The binder, an antibody Fv, covers a sheet face and the neighbouring loops of pullulanase-specific type II secretion system component B from Klebsiella pneumoniae. The surface mixes hydrophobic, polar and charged side chains. All structures and outcomes here are model predictions, untested by experiment.

Target: MDSDTLPPLRYSAHVYASLPEKRSIVLNGKAWTEGDSPLPNLVVEQIQQDVTIFSFNGTTFTLAALEDWPGGKIDEEPKEE

Starting design: VH: EVQLVESGGGLVQPKGSLKLSCAASGFSFDDYAMNWVRQAPGKGLEWVARIRTKAFKYATYYADSVKDRFTISRDDSQSMLYLQMNNLKTEDTAMYYCVRENLKIVGYLVTSVLDYWGQGTLVTVSA VL: DIQMTQSTSSLSASLGDRVTISCRASQDIKNNLNWYQQKPDGTVKVLIYYADQLYSGVPSRFSGSGSGTDYSLTISNLEQEDIATYFCQQTSSDIFTFGGGTKLEIK

The two are predicted to dock like this:
């Protein structure tokens, strides 16, 4: 069981607003807001203007807006630029 | 400018109750987890309680020393943080600080920081 | 709970000195370790976050290092304004904890 590996995420939309409830992102074709869990153990912690902060299995990390996650372990440096 | 102003401290007898308030201004209060930290006279800092944002249904966490006696709460519409303290003990005597928790990005990782602290309000529990 | 230990409770040093303050965690905290300065008037400010990242506006003579369970704060070229108590703090879990503090005095 590879619980430390985060599957690929296709990050296709990013909506920031000053009101938290109006913030959203689209991952893998579905809209998510702060506090949502798009995958088991993956949580949208905060949607900021240019990044989204996530947590996965106790590790908190960022993706830049519209930057896909290619898959892999969070603790390792990303292989792509 | 970020400001956190605590109030409600005072002298109270053991087994008494007291409610502390913290008025926040200068930032979007509802975006931040909030904390209480205390310091007994001549002692170090002790984390007391934490409350998350509405997105996390205001989840709360407590130090073992205050669990079941203290209740942290917040009112986002008024930008207020509260600490209800019940069944007070002499070891609860301390300066109580209202503290903002922020998320800091480090490369692709993120960590929490207690980045703004109020001036504190003094609670004295004495027979 | 994660216990944080600062084995030195106080130290004295001279202006211009280099001092190092140690902090040990009871388990791996994966660099989720912050350093705070409390001035004699009670004012608390963050100095270092994530073990070695300098907070905005903090003089570069402050630095942090370490990993796993062992962390340290170094103050180079000690100045009068550095008279304070220094606390480490972990944020690896949902329950935060502080070390006991190290009081720095200038002799």
């Amino acid at each position: 069981m590879d619980s430390d590996t985060l599957p690929p995420l296709r990050y296709s939309a990013h909506v920031y607003a000053s009101l938290p409830e109006k913030r959203s992102i689209v991952l893998n074709g579905k809209a998510w807001t702060e506090g949502d869990s798009p995958l088991p153990n993956l949580v949208v912690e905060q949607i900021q203007q240019d990044v989204t902060i996530f947590s996965f299995n106790g590790t908190t990390f960022t993706l830049a807006a519209l930057e896909d996650w290619p898959g892999g372990k969070i603790d390792e440096e990303p292989k792509e630029e | 400018e970020v400001q956190l102003v605590e109030s409600g401290g005072g002298l109270v007898q053991p087994k008494g109750s007291l409610k502390l308030s913290c008025a926040a201004s200068g930032f979007s209060f509802d975006d931040y987890a909030m904390n209480w930290v205390r310091q007994a006279p001549g002692k170090g800092l002790e984390w007391v309680a934490r409350i998350r944002t509405k997105a996390f249904k205001y989840a709360t966490y407590y130090a073992d020393s205050v669990k079941d006696r203290f209740t942290i709460s917040r009112d986002d519409s008024q930008s207020m943080l509260y600490l209800q303290m019940n069944n007070l003990k002499t070891e609860d005597t301390a300066m109580y600080y209202c503290v903002r928790e922020n998320l800091k990005i480090v490369g692709y990782l993120v960590t929490s920081v207690l980045d703004y602290w109020g001036q504190g309000t003094l609670v004295t529990v004495s027979a | 709970d994660i216990q944080m230990t600062q084995s030195t409770s106080s130290l004295s040093a001279s202006l211009g000195d280099r001092v190092t303050i140690s902090c040990r965690a009871s388990q791996d905290i994966k660099n989720n370790l912050n350093w705070y300065q409390q001035k004699p008037d009670g004012t608390v400010k963050v100095l270092i976050y994530y073990a070695d990242q300098l907070y905005s506006g903090v003089p570069s003579r402050f630095s942090g290092s370490g990993s796993g369970t062992d962390y340290s704060l170094t103050i180079s070229n000690l100045e009068q304004e550095d008279i304070a108590t220094y606390f480490c703090q972990q944020t690896s879990s949902d329950i935060f904890t502080f070390g006991g503090g190290t009081k720095l005095e200038i002799k």

H: and L: mark the binder's heavy and light chains, each numbered sequentially; residues without a prefix belong to the target. Each mutant is made from, and compared with, the parent: the best design so far.

## Mutant 1

With H:Asp31 to Leu in CDR-H1, and H:Gly107 to Leu and H:Leu109 to Ala in CDR-H3, the predicted interface is far worse than the parent's. The mutant cannot be placed reliably on the target. In the parent, H:Asp31 forms a salt bridge with Arg23 and a backbone hydrogen bond to Gln46, while the other two only graze the target. Leucine cannot keep that salt bridge, but the three effects cannot be separated.

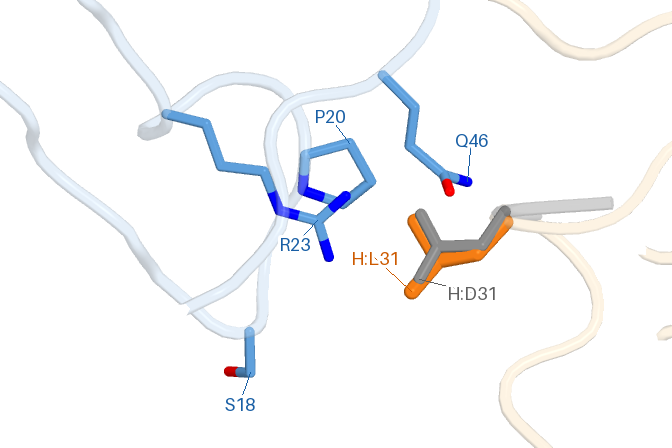
H:Asp31 to Leu, overlaid on the parent's pose near Pro20, Arg23 and Gln46, with the old side chain gray, the new one orange and target residues blue. Only one of the repeated predictions is pictured each time, with dashes for its possible hydrogen bonds; the text counts only contacts that most of the models share.

## Mutant 2

For H:Leu109 to Glu alone, the predicted binding outlook is strongly negative. No dependable pose emerges. The leucine lies lightly against Thr59, Thr60, Phe61 and Ile74, so a charge may be unwelcome in these partly hydrophobic surroundings, or the leucine may support the loop's shape.

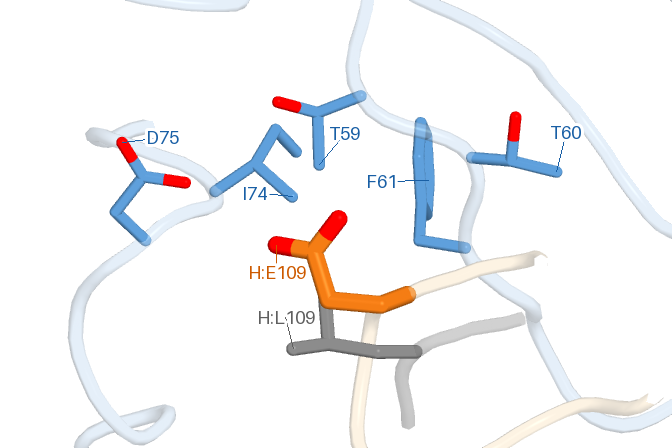
H:Leu109 to Glu, overlaid on the parent's pose near Thr59, Thr60, Phe61 and Ile74.

## Mutant 3

Set against the parent, H:Ile105 to Glu in CDR-H3 is far inferior in modelled binding. The isoleucine rests on Thr62, whereas the mutant has no trustworthy pose. A carboxylate is probably a poor substitute for a nonpolar side chain against this strand.

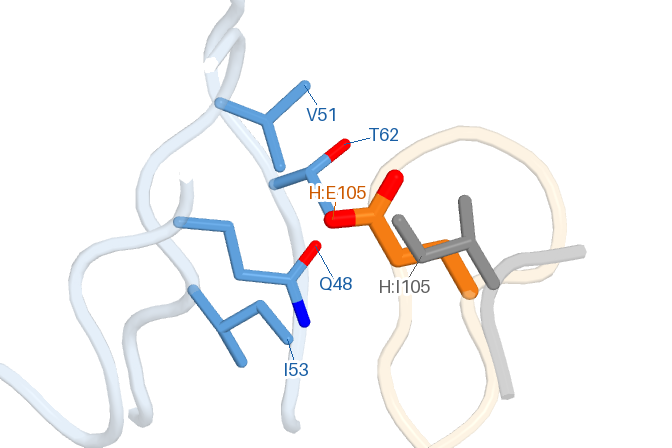
H:Ile105 to Glu, overlaid on the parent's pose near Val51, Ile53 and Thr62.

## Mutant 4

With H:Leu103 to Pro in CDR-H3, predicted binding is greatly reduced. The leucine packs against Gln46 and Ile53, and the mutant's placement is uncertain. Proline has less reach and restricts the backbone, so it may both remove packing and distort the loop.

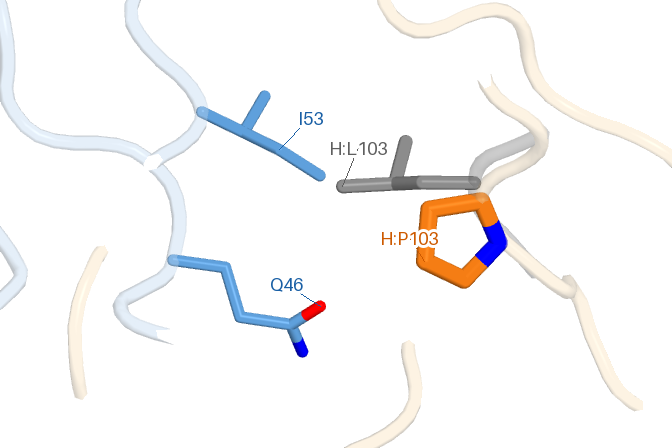
H:Leu103 to Pro, overlaid on the parent's pose beside Gln46 and Ile53.

## Mutant 5

H:Phe29 to Asp in CDR-H1 is predicted to bind tighter than the parent, and is carried forward. Neither side chain touches the target consistently. Elsewhere, H:Asp30 gains packing against Pro20, and H:Tyr108 against Glu76. Position 29 usually points into the antibody, so the edit may act indirectly by letting the loop shift.

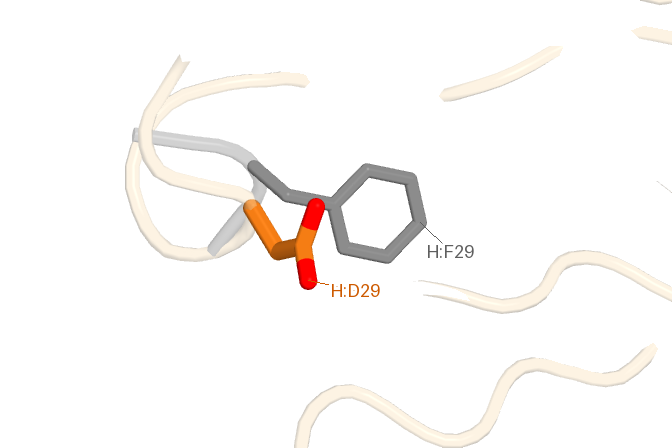
H:Phe29 to Asp, with no target residue near enough to draw.

## Mutant 6

With H:Asp30 to Tyr, H:Asp31 to Asn and, in CDR-H2, H:Phe56 to Leu, the predicted interface is worse than the parent's. H:Tyr30 keeps the Pro20 contact. H:Asn31 retains the backbone bond to Gln46 and packs against it, but offers Arg23 only a hydrogen bond. H:Leu56 still touches Glu45, losing Gly35 and Val43. The missing salt bridge is a plausible cost, though no edit is isolated.

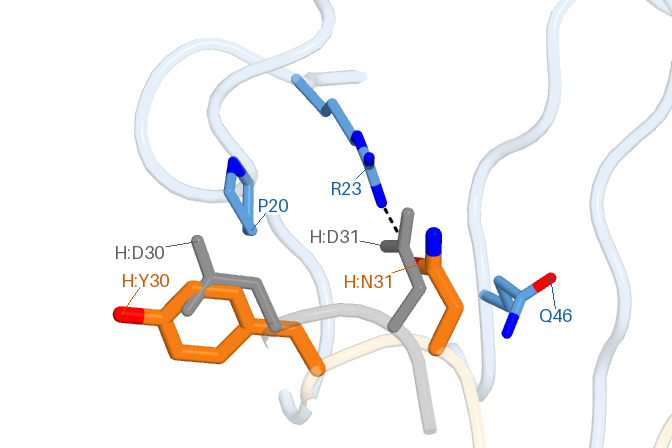
H:Asp30 to Tyr and H:Asp31 to Asn, with Pro20, Arg23 and Gln46.

## Mutant 7

For H:Tyr108 to Arg in CDR-H3, the predicted binding outlook is positive, and the mutant becomes the parent. The tyrosine lies along Asp75 to Pro78, hydrogen bonding to the backbone of Asp75. Arginine instead packs against Phe61 and Trp69 and forms a salt bridge with Glu67. It keeps the backbone pairing with Thr62 and adds a side-chain bond to that backbone. Its long stem and charged tip seem well matched to aromatic residues bordered by an acid.

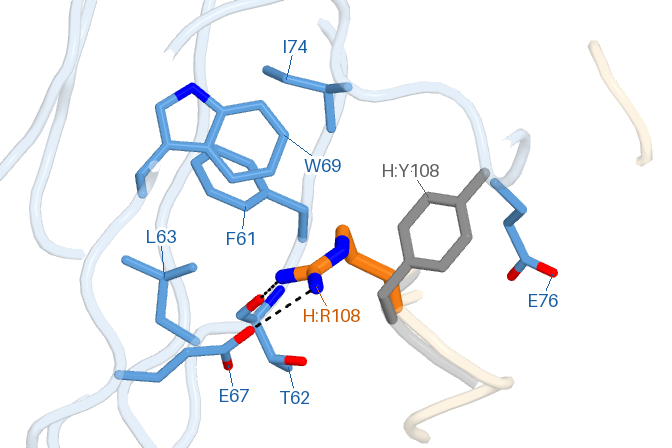
H:Tyr108 to Arg, with Phe61, Thr62, Glu67, Trp69 and Glu76.

## Mutant 8

Combining H:Thr53 to Lys and H:Phe56 to Leu in CDR-H2 with L:Asn32 to His in CDR-L1 gives modelled binding superior to the parent's. All three are carried forward.

H:Thr53 has no stable contact, but lysine reaches a salt bridge with Glu34 and a hydrogen bond to the backbone of Glu45. H:Leu56 again keeps only Glu45, and L:His32, like the asparagine, has no consistent partner. H:Asp31 gains another hydrogen bond to Gln46, which H:Leu103 stops touching. The new charge pair is an attractive explanation, but the credit belongs to the set.

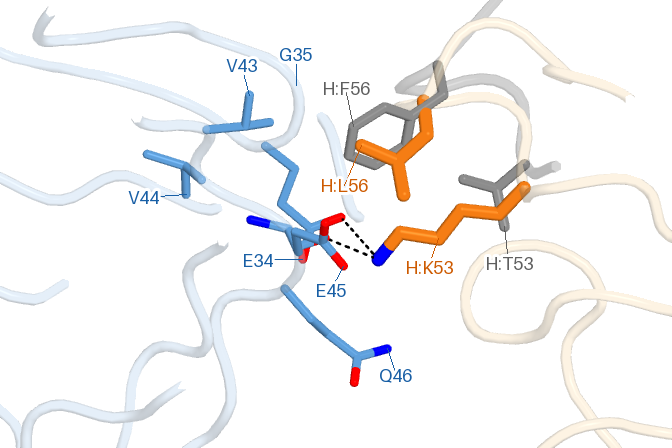
H:Thr53 to Lys and H:Phe56 to Leu, with Glu34, Gly35, Val43 and Glu45.

## Mutant 9

With H:Leu109 to Val, binding is expected to be reduced. The leucine's light contacts give way to packing against Glu76 and Glu77. H:Ile105 picks up Ile53, while H:Val110 trades its backbone-to-backbone bond with Thr60 for a different hydrogen bond to that residue. Together with the glutamate result, this suggests that leucine helps position the loop, and that hydrophobicity alone is insufficient.

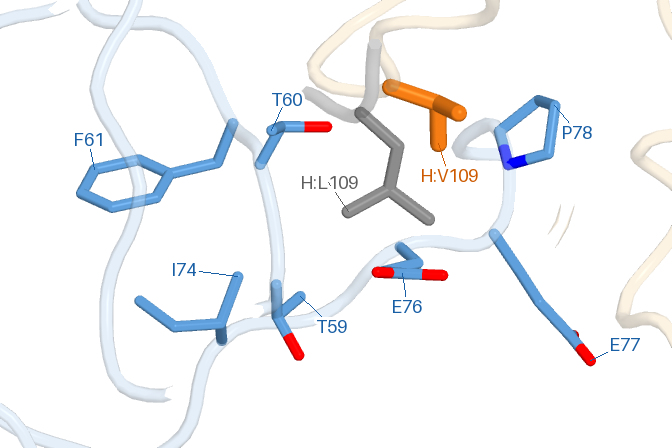
H:Leu109 to Val, with Thr60, Phe61, Ile74, Glu76 and Glu77.

## Mutant 10

The mutant carrying H:Asp30 to Asn, H:Asp31 to Ile and H:Ile105 to Leu is predicted to bind much more weakly than the parent. H:Asn30 preserves the Pro20 contact, and H:Leu105 keeps Thr62 while adding Ile53. H:Ile31 only brushes Gln46, losing the hydrogen bonds there and the Arg23 salt bridge. That loss is the likeliest cause, although the other edits may contribute.

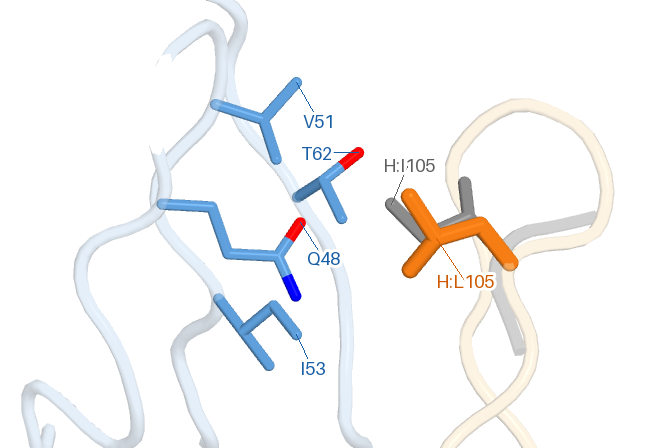
H:Ile105 to Leu, with Val51, Ile53 and Thr62.

## Mutant 11

The predicted interface for H:Val110 to Tyr in CDR-H3 is far worse than the parent's. Valine packs against Ile53, Thr60 and Phe61 and pairs its backbone with that of Thr60. Tyrosine gains Phe54 and Thr62, including a hydrogen bond to the Phe54 backbone, and H:Ile105 gains Val51 and Ile53. However, Phe61 is lost, and a different hydrogen bond to Thr60 replaces the backbone pairing. The bulky ring probably pushes the loop out of its fit along the strand.

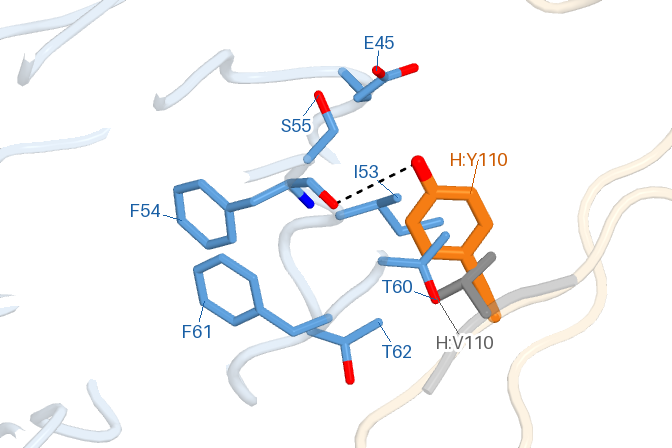
H:Val110 to Tyr, with Ile53, Phe54, Thr60, Phe61 and Thr62.

## Mutant 12

For H:Asp31 to Glu, the predicted binding outlook is about neutral, and the parent stays. Glutamate keeps the Arg23 salt bridge and, like aspartate, sits near the like-charged Glu34. The bonds to Gln46 disappear, as does the packing of H:Asp30 against Pro20. The charge pair therefore seems to matter more than those contacts.

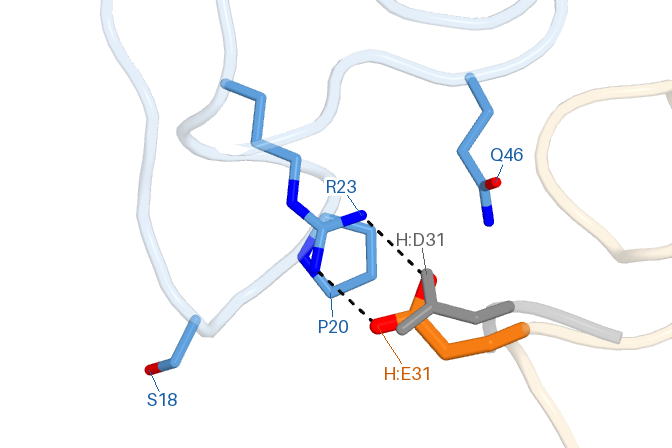
H:Asp31 to Glu, with Pro20, Arg23 and Gln46.

## Mutant 13

With H:Asp31 to Glu, H:Ala55 to Gly in CDR-H2 and H:Ile105 to Arg, modelled binding is far inferior to the parent's. H:Glu31 holds Arg23 and a hydrogen bond to Gln46, but H:Gly55 gives up alanine's packing against Glu34. H:Arg105 still lies on Thr62, yet H:Leu103 and H:Val110 both lose Ile53. H:Asp30 loses Pro20, and H:Lys53 comes near the like-charged Arg23. Since H:Glu31 is tolerated alone, suspicion falls on the other two edits.

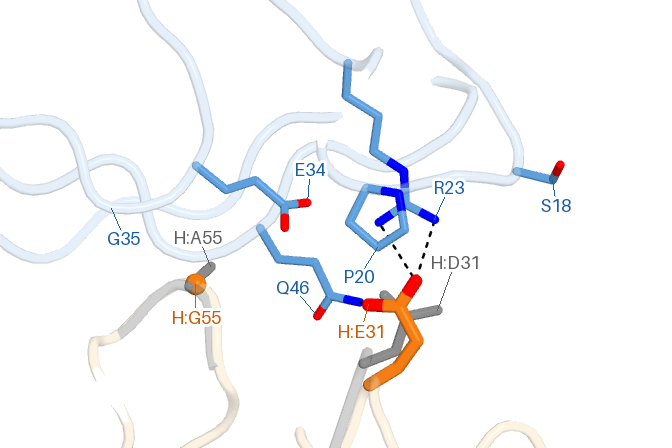
H:Asp31 to Glu and H:Ala55 to Gly, with Arg23, Glu34, Gly35 and Gln46.

## Mutant 14

With H:Gly107 to Ser, predicted binding is roughly maintained, and the parent stays. Both residues only skim Thr62, so there appears to be room for a small side chain but little for it to gain.

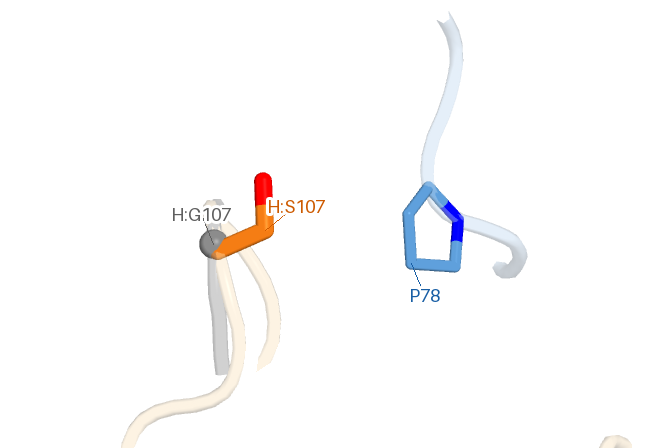
H:Gly107 to Ser, with Pro78.

## Mutant 15

H:Asp31 to Tyr is predicted to bind more weakly than the parent. Tyrosine packs against Arg23 and hydrogen bonds to it, but loses the salt bridge and the bonds to Gln46. H:Arg108 gains a further hydrogen bond to Thr62. Since glutamate also loses Gln46 without a clear cost, the missing negative charge is the likelier explanation.

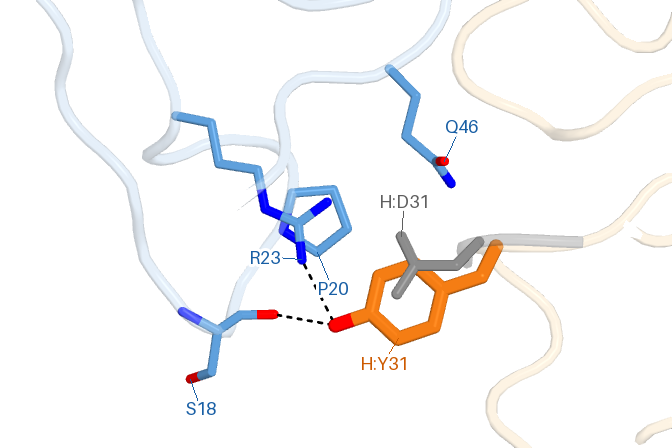
H:Asp31 to Tyr, with Pro20, Arg23 and Gln46.

## What the target wants

The best design overall is mutant 8, which carries H:Phe29 to Asp, H:Thr53 to Lys, H:Phe56 to Leu, H:Tyr108 to Arg and L:Asn32 to His. Its interface is confidently modelled, and its predicted binding is far better than the starting design's.

Final design: VH: EVQLVESGGGLVQPKGSLKLSCAASGFSDDDYAMNWVRQAPGKGLEWVARIRKKALKYATYYADSVKDRFTISRDDSQSMLYLQMNNLKTEDTAMYYCVRENLKIVGRLVTSVLDYWGQGTLVTVSA VL: DIQMTQSTSSLSASLGDRVTISCRASQDIKNHLNWYQQKPDGTVKVLIYYADQLYSGVPSRFSGSGSGTDYSLTISNLEQEDIATYFCQQTSSDIFTFGGGTKLEIK

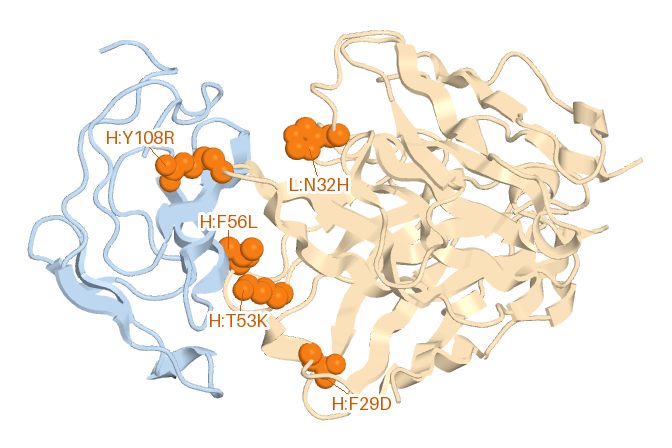
The final complex, with the target pale blue, the binder pale orange and side chains that differ from the start as orange spheres.

The predictions favor complementary charges around a compact hydrophobic contact, all supplied by the heavy chain. Arg23 wants an acid at H:31, either Asp or Glu, and Glu67 and Trp69 suit Arg at H:108. H:Arg52 pairs with Glu45 and H:Lys53 with Glu34, though neither is tested alone. Asp is favored over Phe at H:29, apparently indirectly.

Along the strands, the predictions favor aliphatic residues: H:Leu103 on Ile53, H:Ile105 on Thr62, and H:Val110 on Ile53, Thr60 and Phe61, with H:Leu109 retained despite its light contact. The backbones of H:108 and H:110 should stay paired with Thr62 and Thr60. The changes to avoid are a neutral residue at H:31, proline at H:103, charge at H:105 or H:109, a shorter side chain at H:109 and a large ring at H:110, even where they add contacts.